Student: The target is a J domain-containing protein from Fagaceae.

Target sequence: MAAINTLDIAEEKFGAGKVKEALKLANLVKNLSNCPNVDKYRAAYKVHLAHNDLAVLGLKDDTNYSTDKITEKYLKLVQLLHPNVNSSCAAPSAFQRVTRAWEILTDAPRSGMRLLPPSKRNKAR

Starting minibinder: MSALEMYKVRIENPIERFERKLKKAEKGKGGKKNKKEIRKIRRYLKILKNLLKDTEKSIKKEKARKR

Modelled complex:
Amino acid sequence: MAAINTLDIAEEKFGAGKVKEALKLANLVKNLSNCPNVDKYRAAYKVHLAHNDLAVLGLKDDTNYSTDKITEKYLKLVQLLHPNVNSSCAAPSAFQRVTRAWEILTDAPRSGMRLLPPSKRNKAR
Amino acid sequence: MSALEMYKVRIENPIERFERKLKKAEKGKGGKKNKKEIRKIRRYLKILKNLLKDTEKSIKKEKARKR
Repeated sequence: MAAINTLDIAEEKFGAGKVKEALKLANLVKNLSNCPNVDKYRAAYKVHLAHNDLAVLGLKDDTNYSTDKITEKYLKLVQLLHPNVNSSCAAPSAFQRVTRAWEILTDAPRSGMRLLPPSKRNKAR
Repeated sequence: MSALEMYKVRIENPIERFERKLKKAEKGKGGKKNKKEIRKIRRYLKILKNLLKDTEKSIKKEKARKR
């Protein structure tokens, strides 16, 4: 049960803006125990650390993925981030970001706007 | 709006999108049998609709407890 105390500390780090530290603590819990809840916390923190929309979905930034592949990753993540299964305070904003990444990657760009290539760094927000 | 209501809206949008795609594929008049595509879209819709139902149940439960 020390794993739950460490995840509480990770949540405090996330709330303070220290997302890398939160993920490090969640990784420690993963390595030291087989707590299934930790993967849900890790998923939420990883979304906040992702550099682009592909990375938000856990996809490498080096190929064209089919809409099917992108959608499969999206569906897996939103199930992990749903509040009935994910108690992390990072989950609501992660859910929003995952959904937006899926919409951007699988929908036509909004007309009239040039979108930067995926290789460009994306500022969240 | 509560976090649950935000989840609901974000799930409803892809459902509407996939329902439109399903209707197109079921028309099938483009000279193609899209059985594989229809099966896939129905699977995606089932996942999303189950998630929506869970979200709606949680919203009703939260409101019944008086928030």

All structures and binding effects discussed here are computed, not measured. What does M6F do to the binder?

Tutor: It scores about level with the starting design, which remains the parent sequence. Neither methionine nor phenylalanine makes a lasting target contact from this spot on helix 1. The binder's F18 loses its contact with target T71, at no apparent cost.

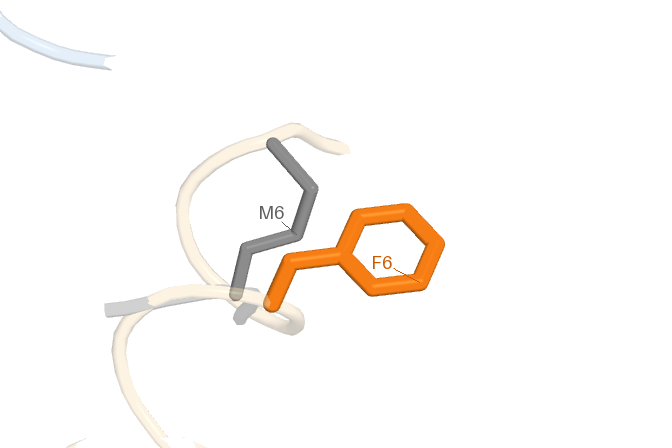
The M6F site, with the old side chain gray and the new one orange; target residues, otherwise blue, are too distant to appear. Only one of the repeated predictions is pictured each time, with dashes for its possible hydrogen bonds; the description keeps to bonds found in a majority of the models.

Student: What about R10Y/R17Q/L48Y?

Tutor: This mutant is predicted to bind far worse. In the parent sequence, R10 lies against target F95, Q96 and T99, R17 touches W102 and hydrogen-bonds to T106, and L48 on helix 2 meets target L75. The mutant cannot be placed reliably on the target, so its contacts are unknown and no single mutation can be blamed.

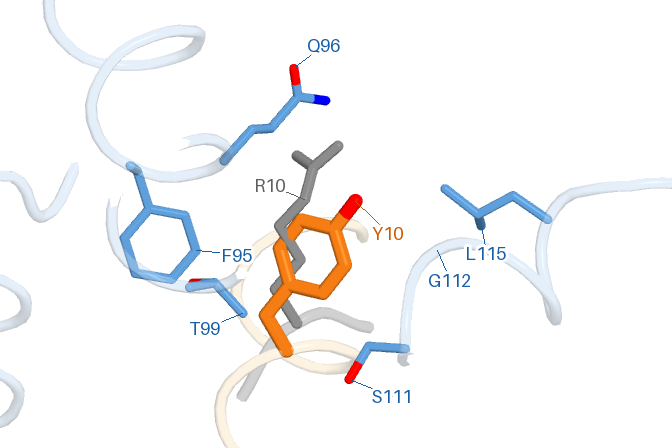
R10Y, with target residues including F95, Q96 and T99.

Student: And L4E/P14I/Y44N?

Tutor: The modelled interface deteriorates sharply. The binder's Y44 covers target T71, E72 and L75 and hydrogen-bonds to E72, whereas the smaller asparagine reaches only L75. I14 still meets target W102, and E4 gives up leucine's faint contact with target P83. The binder also shifts, pulling its I11 off F95 and its R17 off W102. The share of each mutation is unclear.

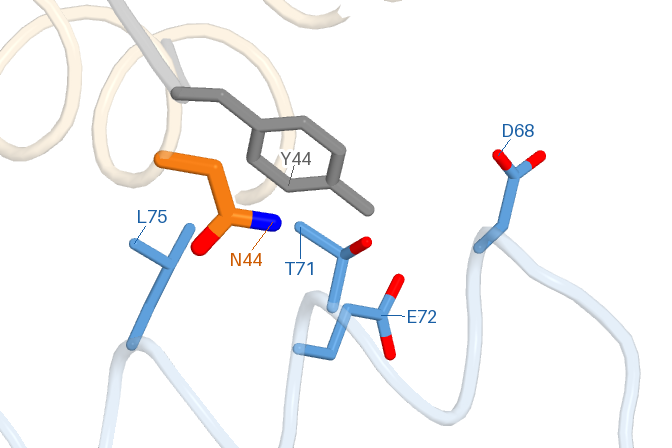
Y44N beside target D68, T71, E72 and L75.

Student: How does L4A/R10L/I11H fare?

Tutor: It scores below the parent sequence. Leucine at binder position 10 keeps target F95 but lacks arginine's reach to Q96 and T99. Histidine loses isoleucine's hold on F95, and alanine no longer grazes target P83. Thinner packing around F95 is a plausible cause.

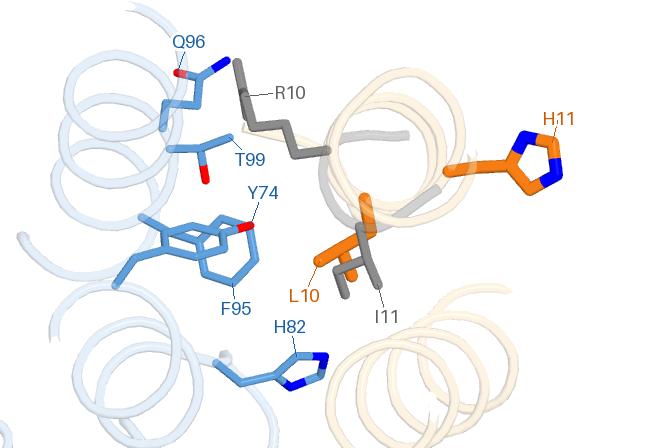
R10L and I11H among target Y74, H82, F95, Q96 and T99.

Student: What happens with A3V?

Tutor: It is predicted to bind better and becomes the parent sequence. Alanine, near the start of helix 1, has no stable partner, while the larger valine reaches target P92, whose ring offers a nonpolar surface. The binder's M6 also gains target Q96, and its L51 backbone hydrogen-bonds to target H82. These gains seem to outweigh binder R10 leaving Q96 and F18 leaving T71.

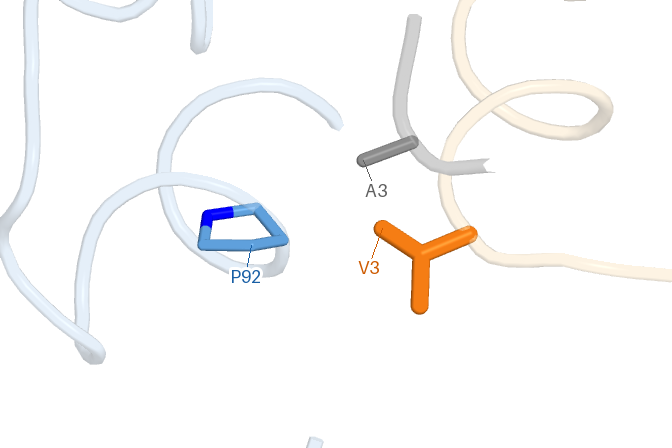
A3V next to target P92.

Student: What does L4N/R17A/T55D do on top of that?

Tutor: It is expected to hurt a great deal. Alanine cannot replace the binder arginine's packing against target W102 or its hydrogen bonds to T106. D55 keeps threonine's hydrogen bond to target H82 and adds packing there, while N4 skims target P83 much as leucine does. Losing R17 is the likeliest cause, though it is not isolated.

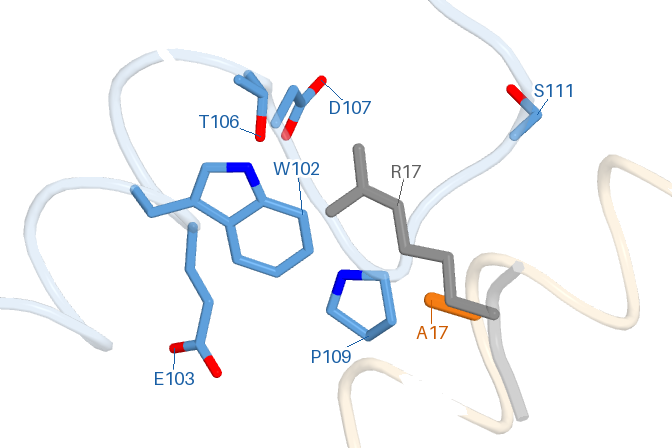
R17A, with target residues including W102, E103 and T106.

Student: And L4Y/F18L/Y44F?

Tutor: By the model, this mutant is less likely to bind. The binder's F44 preserves tyrosine's packing but has no hydroxyl to bond with target E72, and the L51 backbone bond to target H82 disappears. L18 still touches target W102. The losses may outweigh what is gained: Y4 settles against target P83 and hydrogen-bonds to N84, and R17 forms a salt bridge with target D107.

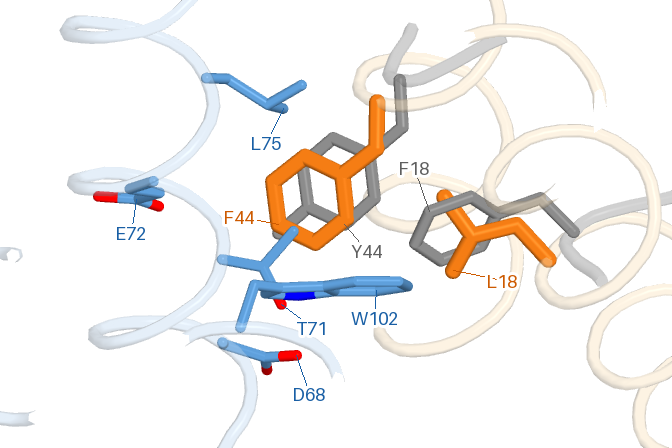
Y44F and F18L with target D68, T71, E72, L75 and W102.

Student: What about I11L/E37K/S58N?

Tutor: The modelled interface improves, and all three mutations enter the parent sequence. The contacts do little to explain it. L11 meets target F95 as isoleucine does, N58 retains serine's hydrogen bond to target N84, and position 37 has no persistent contact either way. The visible gain is binder L48 reaching target Y74, which cannot be credited to one mutation.

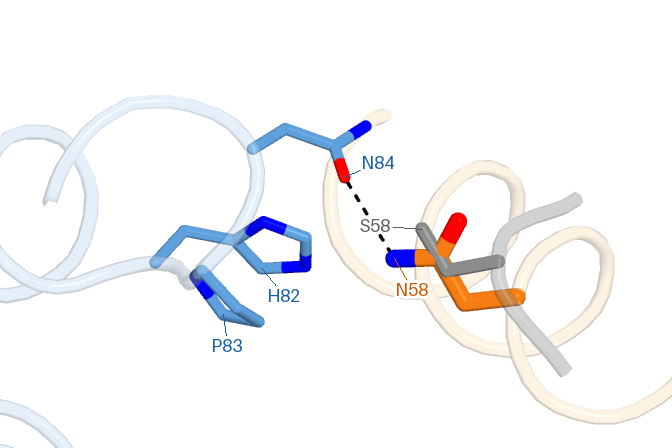
S58N near target H82, P83 and N84.

Student: How does Y7L compare with that parent sequence?

Tutor: It is predicted to bind worse. This helix 1 tyrosine spans target H82, P83, P92 and F95 and hydrogen-bonds to the backbone of L81. Leucine keeps only P83 and F95, and the binder's M6 and R10 lose packing too. The site appears to need a broad ring with a polar tip, beyond simple hydrophobicity.

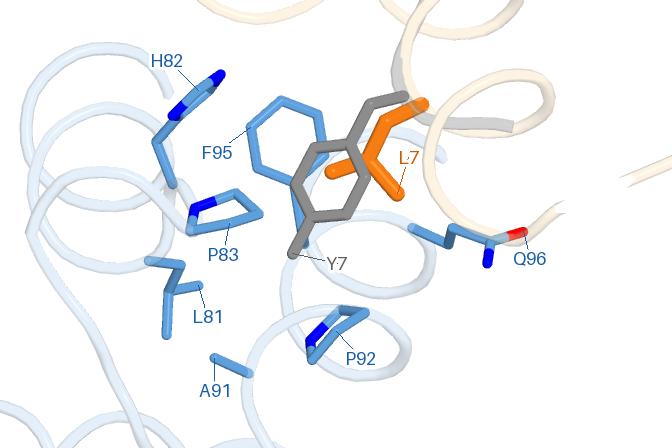
Y7L, with target residues including L81, H82, P83, P92 and F95.

Student: And Y7E/R17K/R43H?

Tutor: That combination scores below the parent sequence. Glutamate, like leucine, holds only target P83 and F95, and it brings a charge to nonpolar surroundings. Lysine keeps a hydrogen bond to target T106 but loses W102, perhaps for lack of arginine's flat end group. H43 drops a marginal contact with target E72. Any of these could contribute.

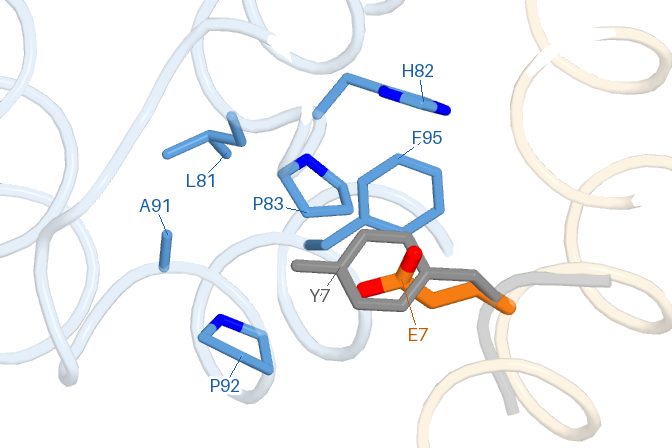
Y7E beside target L81, H82, P83, A91, P92 and F95.

Student: What does P14I do alone?

Tutor: The mutant is much less likely to bind, by the model. The binder's proline rests against target W102, and isoleucine keeps that contact while adding Y74. However, binder L48 loses Y74, and R10 loses a salt bridge it has with target E103. Proline's compactness, or the bend it can give a helix, may matter for the fit. This mutation could also account for much of the result for L4E/P14I/Y44N.

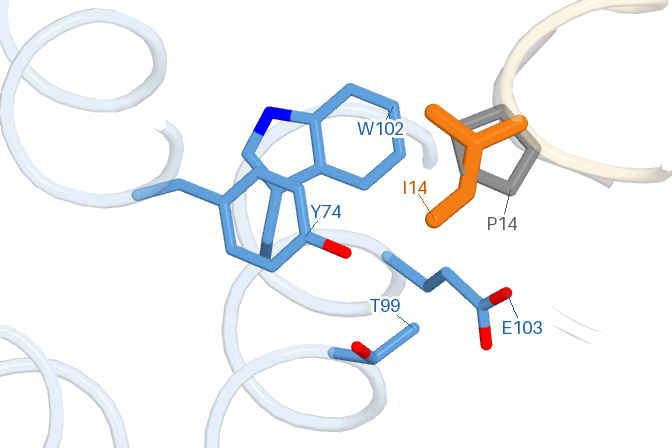
P14I among target Y74, T99, W102 and E103.

Student: What is the prediction for Y7I/R17W/D54S?

Tutor: It is expected to hurt. I7 retains only target P83 and F95. W17 lies against target W102, A108 and P109 but forfeits arginine's hydrogen bonds to T106. S54 turns a fleeting contact with target N84 into a hydrogen bond, and binder N13 gains one to the P109 backbone, but these apparently do not compensate.

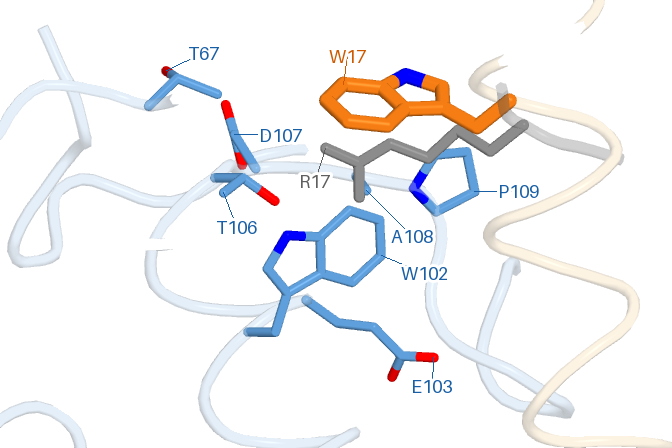
R17W, with target residues including W102, T106, A108 and P109.

Student: And F18L by itself?

Tutor: Predicted binding is about the same, so the parent sequence keeps F18. Both side chains contact target W102, suggesting that an aromatic ring is optional here. This hints that the trouble in L4Y/F18L/Y44F lies with the other mutations, although the parent sequence differs.

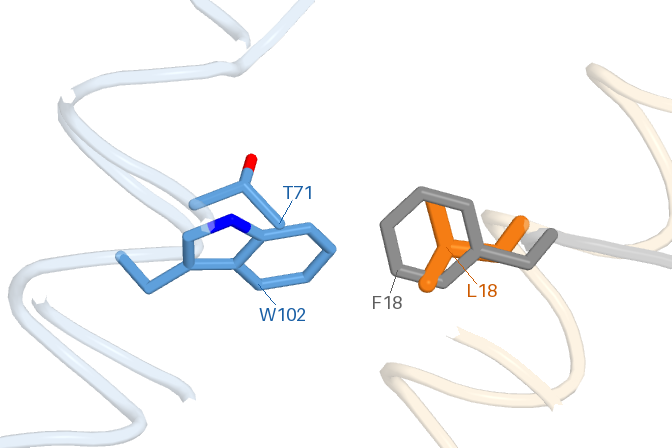
F18L with target T71 and W102.

Student: How about P14K?

Tutor: It scores far below the parent sequence. Proline sits against target W102, but with lysine no dependable bound arrangement emerges, leaving no contacts to compare. Since both a nonpolar and a charged replacement fare badly, I infer that proline's own shape is what counts.

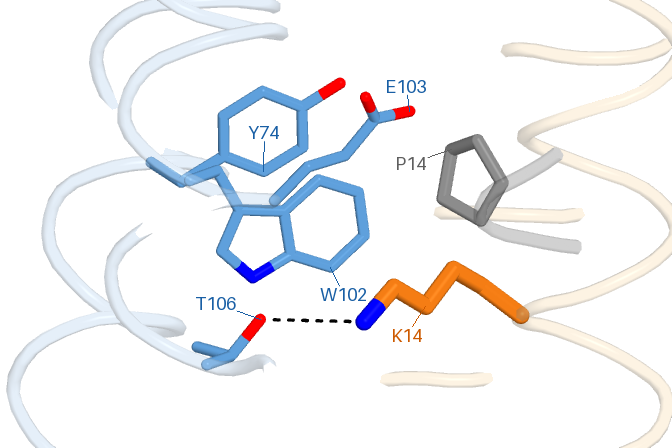
P14K near target Y74, W102, E103 and T106.

Student: What does L11Q do?

Tutor: The modelled interface deteriorates. Glutamine still touches target F95, but a polar amide probably suits that ring less well than leucine or isoleucine does, which also fits the earlier mutant carrying histidine. Binder Y7 slips off target H82, and R10 loses its salt bridge to target E103.

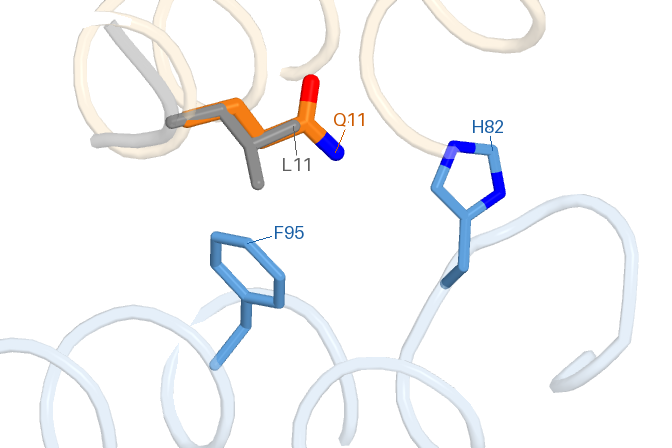
L11Q beside target H82 and F95.

Student: And L4I/K21Q/L51Y?

Tutor: It is predicted to bind much worse, though the contacts hardly show why. Y51 keeps leucine's contacts with target V78, Q79 and H82, I4 sits more firmly on target P83, and position 21 stays unengaged. Binder I47 does lose target Q79, so the bulkier tyrosine might crowd that part of helix 2, but this is a guess.

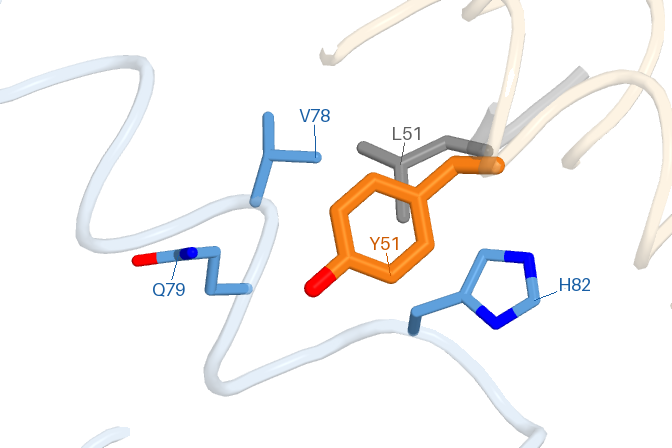
L51Y with target V78, Q79 and H82.

Student: Which design comes out best overall?

Tutor: The one carrying A3V/I11L/E37K/S58N. It is predicted to bind better than the start, and its interface is modelled with confidence.

Its sequence is: MSVLEMYKVRLENPIERFERKLKKAEKGKGGKKNKKKIRKIRRYLKILKNLLKDTEKNIKKEKARKR

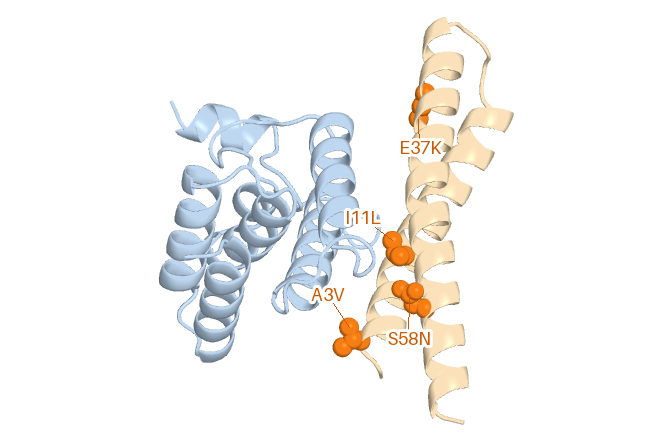
The final complex, with the target pale blue, the binder pale orange and side chains that differ from the start as orange spheres.

Student: So what does this target want from a binder?

Tutor: On helix 1, the predictions favor valine at 3 against target P92, tyrosine at 7 bridging target L81, P83 and F95, a nonpolar side chain such as leucine at 11, and proline at 14 beside target W102. Single mutations support each of these. Arginines at 10 and 17, which combine packing with polar bonds to target E103 and T106, also look valuable, though that evidence comes from combined mutations. Position 18 accepts phenylalanine or leucine.

On helix 2, where no mutation is isolated, the favored design has Y44 hydrogen-bonding to target E72, and aliphatic I47, L48 and L51 covering the target helix from Y74 to Q79. Polar partners flank them: K40 pairs with target D68, while T55 and N58 hydrogen-bond to target H82 and N84.

The predictions argue most strongly against replacing the binder's P14. They also disfavor removing the tyrosine at 7 or making 11 polar and, less certainly, giving up either arginine, dropping the hydroxyl at 44 or enlarging 51.